Our target was the UPF0250 protein DZK25_07950 from Wenzhouxiangellaceae, or possibly one domain of it. The site lay across a helix, the loop following it and a neighbouring strand, where hydrophobic side chains sat among charged ones. The binder was a nanobody of 116 residues.

The target sequence: MAEEQHSPLEFPCRWPVKAMVTAGEDSLREVLGVIARHAELPEDRDVRIRPSRHGRYESITVVVEAQSRRHLEIIYTEMRALDVVKMTL

The starting nanobody: QVQLQESGGGLVQPGGSLRLSCAASGDISKLLLAGWYRQSPGKQRELVATIYYNGRTYHVYSVKGRFTISRENAKNAWYLQMNSLKPEDTGVYYCHAEDKQGRDSWGQGTQVTVSS

Folding the sequences together gives this model.
Amino acid sequence: MAEEQHSPLEFPCRWPVKAMVTAGEDSLREVLGVIARHAELPEDRDVRIRPSRHGRYESITVVVEAQSRRHLEIIYTEMRALDVVKMTL
Amino acid sequence: QVQLQESGGGLVQPGGSLRLSCAASGDISKLLLAGWYRQSPGKQRELVATIYYNGRTYHVYSVKGRFTISRENAKNAWYLQMNSLKPEDTGVYYCHAEDKQGRDSWGQGTQVTVSS
């Protein structure tokens, strides 16, 4: 897990939702689908895809405007439920 | 849900070009993505290309460099420019959209035939 900040989060805030996924177009589509159901989809500059060195996986980062801790918890819960998602950060 | 109608299919010689159009009944700026699928005889429908809400595109390997998806939000339409066509590109081409609620919309299909 990424290091937690020691100060309280102030909402709404910009939050980088990151997932390690199976490489492929299906993964981006499914990740963006989860985001779209719970948040405004960001501009392209706030969607980042980085392939792994071996090409089997990639990381997808989507910056969202998080409204609360529960909002993030819902997003991460649905993200982890996707077969294409191997881990979230 | 939007209603979708393809146009631009036809018969073309190998090496030729076609441009497919998909007209949508609603505001396409609110879609998560729009795209094209195709179905060759005896095969399952397969993805050809996708354009996302933010302009990011994806093309399957077999069409990269030959096909280009594009979108005109003002006309509620998207397109597939198909160059250097091969007999293996023959099939029925369907436009497709997915809204932000995960609902799919499909066109009726337009035939593309690549033969001498």

Residues are numbered sequentially along each chain, without an antibody numbering scheme. Every structure and every effect on binding was computed rather than measured. A script chose the mutations, and each trial was compared with the best design so far, the parent. Mutations always refer to the nanobody.

At the start, the nanobody's CDR2 loop made most of the contacts, reaching from target E25 and L28 across to P42, D44 and I49. CDR1 rested against target R29, L32 and L41, while CDR3 touched target A36 and L41.

## Trial 1: Y53W

With Y53W in CDR2, the nanobody was expected to be a weaker binder. The tyrosine had lain against target L32, L41 and P42 and hydrogen-bonded to the P42 backbone. The tryptophan variant could not be placed reliably, so the cause was unclear, and the parent stayed.

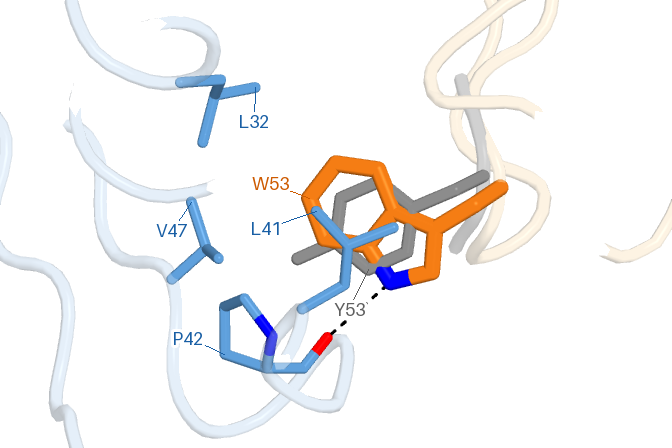
Y53W beside target L32, L41, P42 and V47, with the old side chain gray, the new one orange and target residues blue. In every panel, a dashed line is a polar contact in that particular model; the text goes by what most predictions agree on, which may be fewer bonds.

## Trial 2: Y53W/N54F/R56Y

The CDR2 combination Y53W/N54F/R56Y gave what was expected to be a stronger binder, and it became the parent. W53 kept the tyrosine's contacts. N54 had hydrogen-bonded to target D44, whereas F54 nestled among target L32, D44, V47 and I49. R56 had formed a salt bridge with D44 and a hydrogen bond to the V47 backbone; Y56 gave up both, kept I49 and reached target L28. In CDR3, K100 gained a hydrogen bond to the target's A39 backbone.

Covering hydrophobic surface apparently outweighed the lost polar bonds, though no single mutation could claim the gain. Notice that the tryptophan, unfavorable alone, was accommodated with these new neighbours.

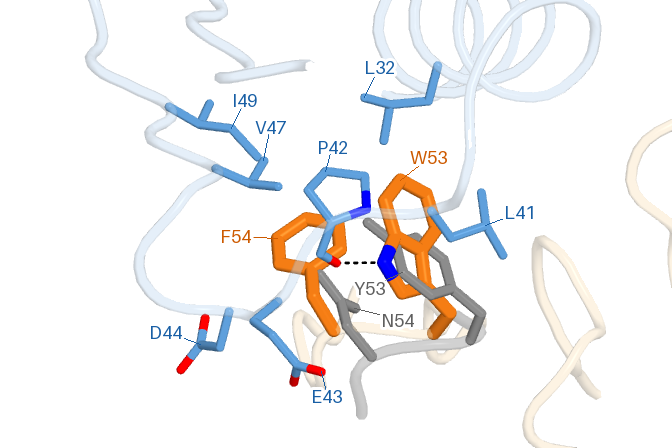
Y53W and N54F with target L32, L41, P42, E43, D44, V47 and I49.

## Trial 3: K30M/E98D/K100I

A weaker binder was expected from K30M/E98D/K100I, so the parent stood. In CDR1, K30 had grazed target L41, and methionine made no lasting contact. In CDR3, residue 98 only brushed target R29, before and after. I100 still touched target A36 and L41 but lacked lysine's hydrogen bonds to the A36 and A39 backbone. That loss was a plausible cause, although the mutations were not separated.

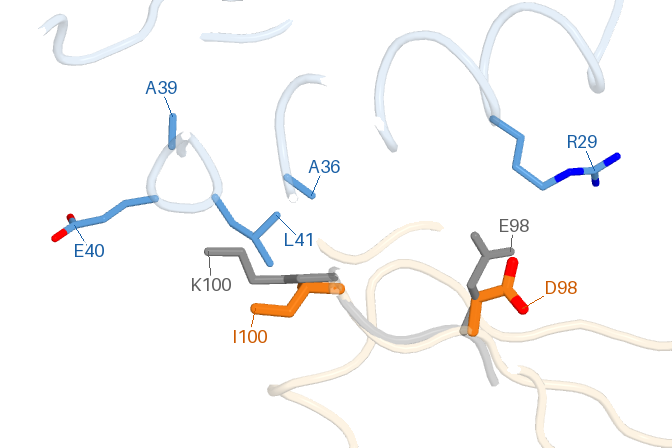
K100I and E98D near target R29, A36, A39, E40 and L41.

## Trial 4: F54N

Restoring asparagine with F54N produced a design expected to be a much weaker binder. The ring had touched target L32, D44, V47 and I49, and without it no dependable complex emerged. This isolated one part of trial 2: alongside W53 and Y56, phenylalanine mattered greatly, probably because a small amide could not cover that hydrophobic patch.

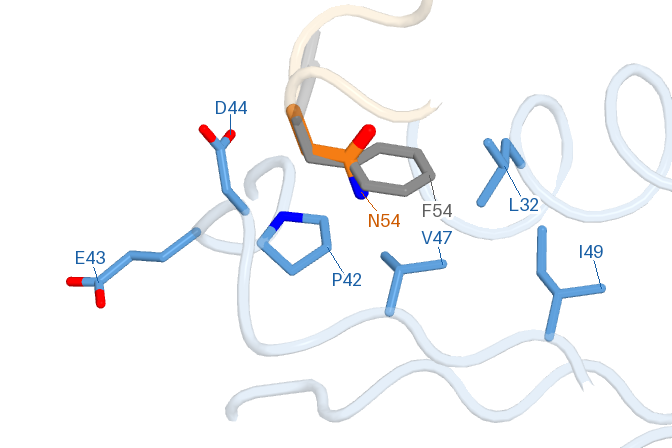
F54N among target L32, P42, E43, D44, V47 and I49.

## Trial 5: F54Y

F54Y added just a hydroxyl, and the variant was expected to be a weaker binder. Tyrosine kept target D44 and V47 but lost L32 and I49. The polar tip may have shifted the ring away from those greasy side chains. Phenylalanine stayed.

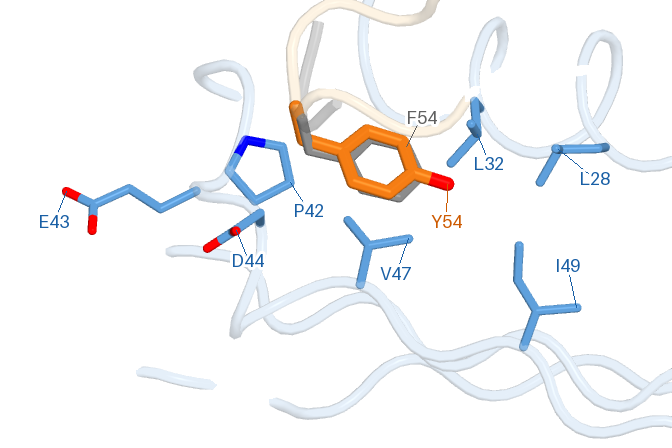
F54Y with target L28, L32, P42, E43, D44, V47 and I49.

## Trial 6: L31V

After L31V in CDR1, we had what was expected to be a far weaker binder. Leucine had only skimmed target L41, and valine had no consistent contact. So small a change at the interface did not explain so large a drop; perhaps leucine supported the loop's shape.

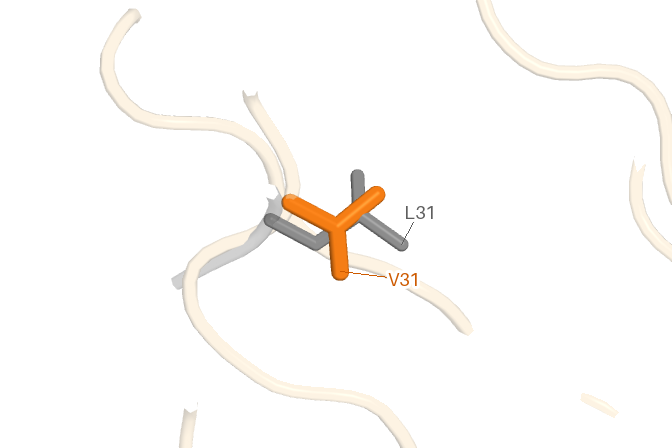
L31V, with the old binder laid onto the new pose and no target residue close enough to draw.

## Trial 7: Y52F

Y52F in CDR2 was expected to make the nanobody a stronger binder, and it was carried into the new parent. The ring still lay against target L28, R29 and L32, but its hydrogen bond to target E25 disappeared. The nanobody's T50 now touched and hydrogen-bonded to E25, and its E98 settled against R29. The hydroxyl seemed dispensable, since another residue could satisfy the glutamate while the ring kept its packing.

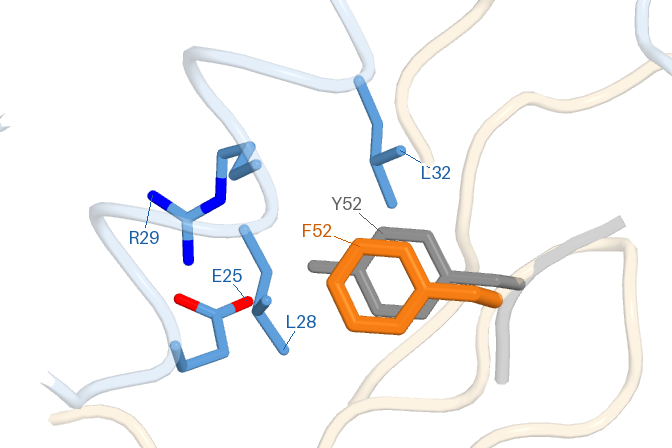
Y52F beside target E25, L28, R29 and L32.

## Trial 8: W53I

The W53I variant was expected to be a much weaker binder. In this parent, tryptophan spanned target L32, L41, P42 and V47 and hydrogen-bonded to the P42 backbone. Isoleucine scarcely reached L41. Being hydrophobic was apparently insufficient without the broad ring and its hydrogen-bond donor.

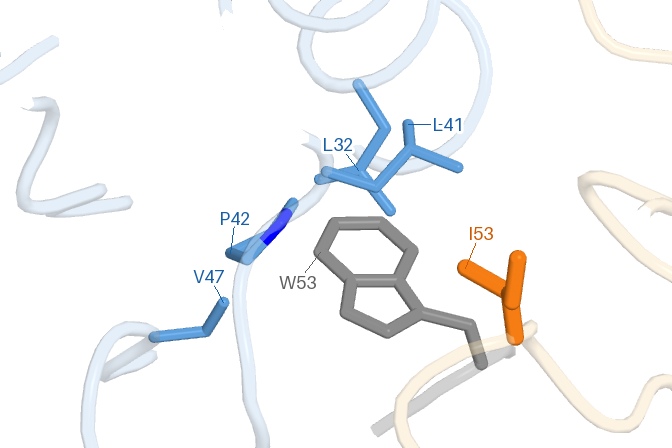
W53I with target L32, L41, P42 and V47.

## Trial 9: F52L/F54V/Y56G

Replacing three CDR2 rings through F52L/F54V/Y56G left a design expected to be a far weaker binder. Together they had covered target L28, R29, L32, D44, V47 and I49. The variant found no convincing placement, probably because the smaller residues offered too little surface, though we could not apportion the loss.

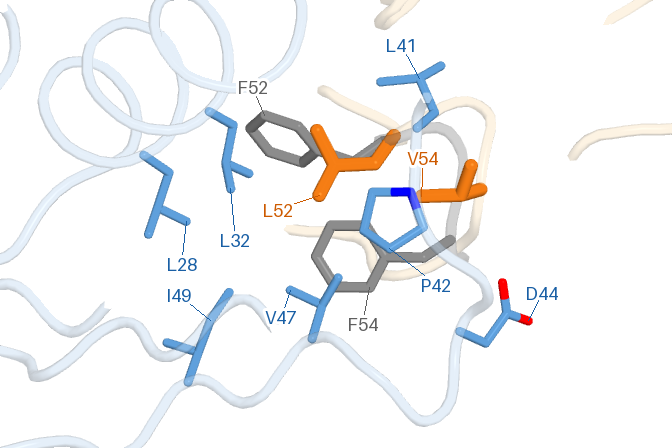
F54V and F52L, laid onto the earlier design's pose, with target L28, L32, L41, P42, D44, V47 and I49.

## Trial 10: L33Y/F54R/Y58I

For L33Y/F54R/Y58I, the expectation was a much weaker binder. L33 in CDR1 had rested on target R29, Y58 in CDR2 on target E25, and F54 on the hydrophobic patch. The new complex was too uncertain to interpret. Arginine might seem a natural partner for target D44, but nothing here showed that it could replace the ring.

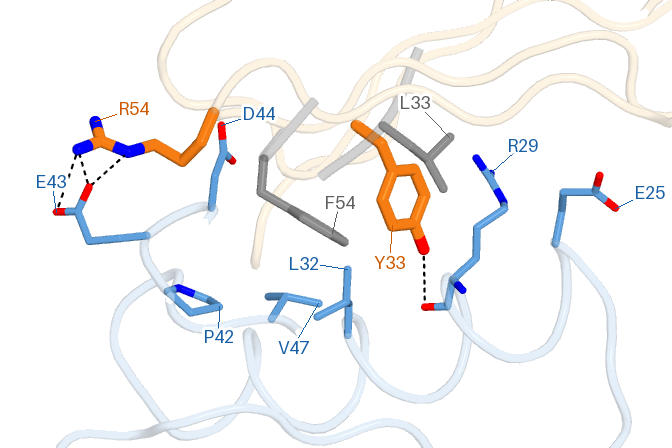
F54R and L33Y near target E25, R29, L32, P42, E43, D44 and V47.

## Trial 11: Y58F

With Y58F, the nanobody was expected to be about as strong a binder as its parent, which was retained. Either ring lay against target E25, suggesting that the hydroxyl contributed little. The nanobody's E98 exchanged packing on target R29 for a salt bridge with it, without a net predicted benefit.

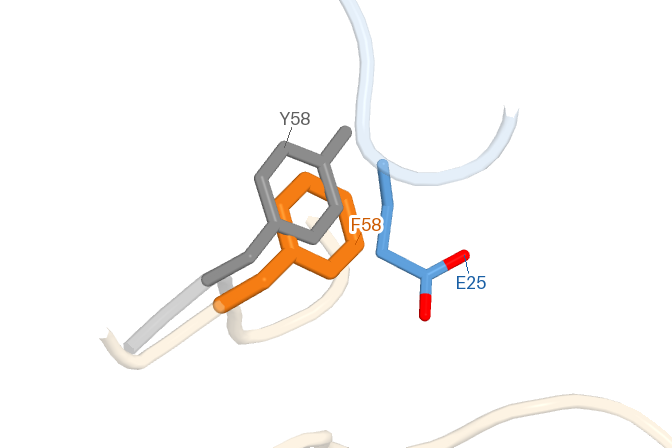
Y58F beside target E25.

## Trial 12: F54I/Y56W/Y58P

F54I/Y56W/Y58P was expected to yield a far weaker binder. The original rings had stretched from target E25 past L28 and L32 to V47 and I49, and the variant had no trustworthy pose. Losing F54, enlarging residue 56 or straining the backbone with proline could each have contributed.

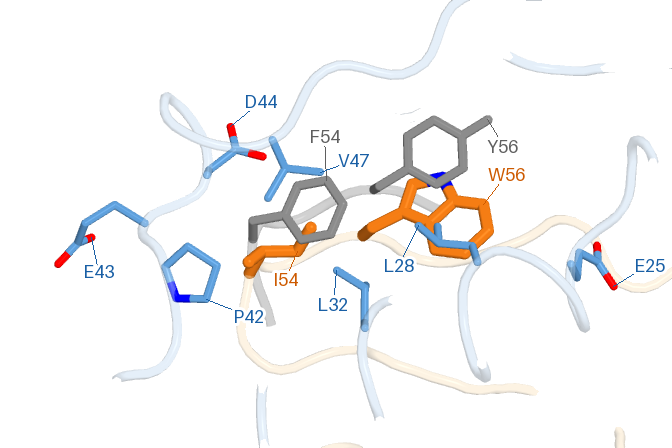
F54I and Y56W with target E25, L28, L32, P42, E43, D44 and V47.

## Trial 13: L31F/F54Y/Y58S

A much weaker binder was expected from L31F/F54Y/Y58S. The parent's rings had covered the patch around target V47 and rested on E25, while L31 grazed target L41. No new contacts could be read with confidence. F54Y alone had cost less in an earlier parent, hinting that the other mutations added to the damage.

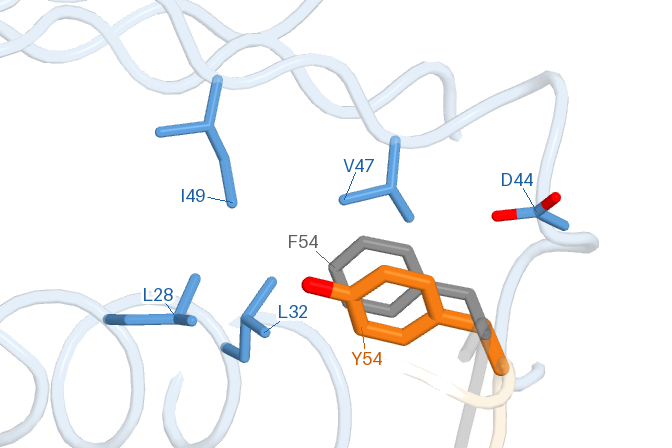
F54Y with target L28, L32, D44, V47 and I49.

## Trial 14: K100M

K100M in CDR3 led to a design expected to be a weaker binder. Lysine had lain along target A36 and L41, whereas methionine kept only L41. Both hydrophobic replacements tried here also lacked the amino group, so lysine's combination of reach and a charged tip may have suited the end of this helix.

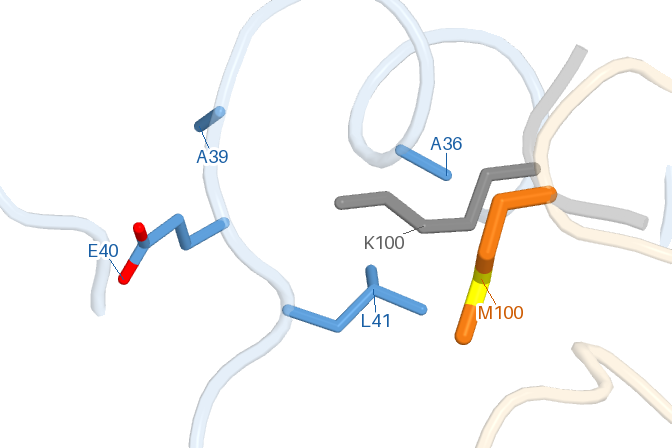
K100M near target A36, A39, E40 and L41.

## Trial 15: L31I

The isomer swap L31I was expected to make a weaker binder. Residue 31 still just brushed target L41, but its neighbour, the nanobody's L32, lost contact with the target's L32. Isoleucine and valine both branch close to the backbone, which may have disturbed CDR1.

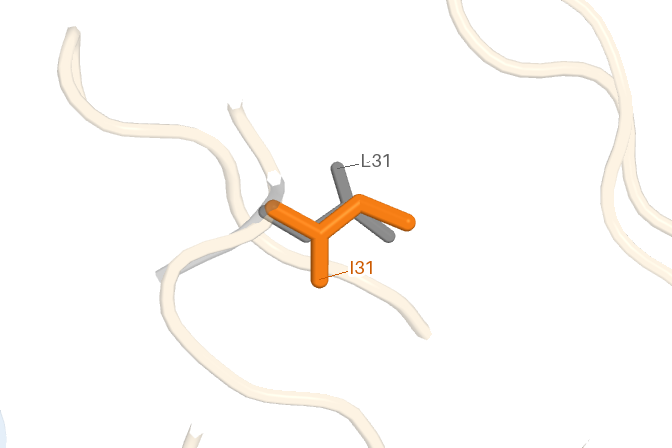
L31I, with no target residue close enough to draw.

## Trial 16: L33Q

With L33Q in CDR1, the design was expected to be a much weaker binder. Leucine had packed against target R29. Glutamine instead hydrogen-bonded to target E25, and the nanobody's T50 lost its own bond there. The new bond seemingly just displaced an existing one, at the cost of packing.

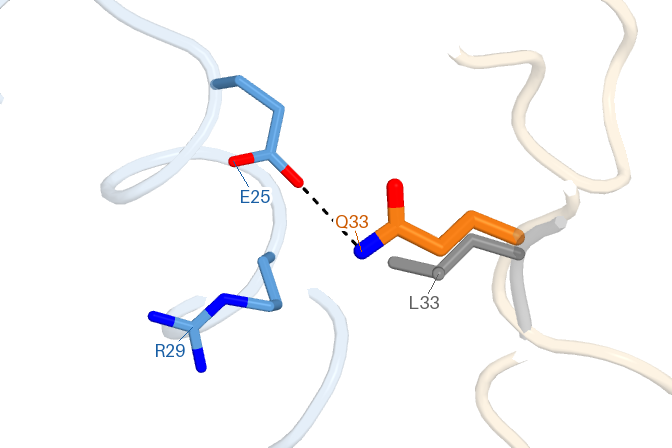
L33Q beside target E25 and R29.

## The resulting design

The best design came from trial 7 and carried Y52F/Y53W/N54F/R56Y. It was expected to be a much stronger binder than the start, with moderate confidence in its modelled interface.

The final sequence: QVQLQESGGGLVQPGGSLRLSCAASGDISKLLLAGWYRQSPGKQRELVATIFWFGYTYHVYSVKGRFTISRENAKNAWYLQMNSLKPEDTGVYYCHAEDKQGRDSWGQGTQVTVSS

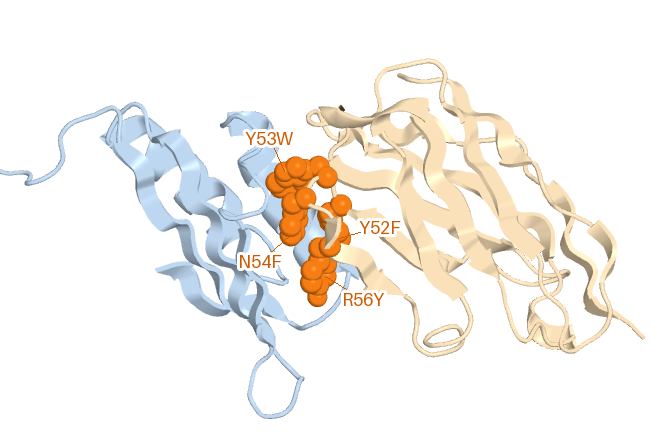
The whole final complex, with the target pale blue, the nanobody pale orange and the side chains that differ from the start as orange spheres.

## What this target wants

The predictions favored an aromatic CDR2 covering target L28, L32, L41, V47 and I49. On the nanobody, that meant phenylalanine at 52 and 54, tryptophan at 53 with its hydrogen bond to the target's P42 backbone, and tyrosine at 56, although 56 was never varied alone. Position 58 accepted either tyrosine or phenylalanine against target E25, with T50 supplying the hydrogen bond.

Around that core, they favored leucine at 33 against target R29, leucine at 31 despite its minimal contact, and lysine at 100 along target A36 and L41. They argued against shrinking the central rings, adding hydroxyls at 52 or 54, placing valine or isoleucine at 31, and trading hydrophobic packing for an isolated polar bond.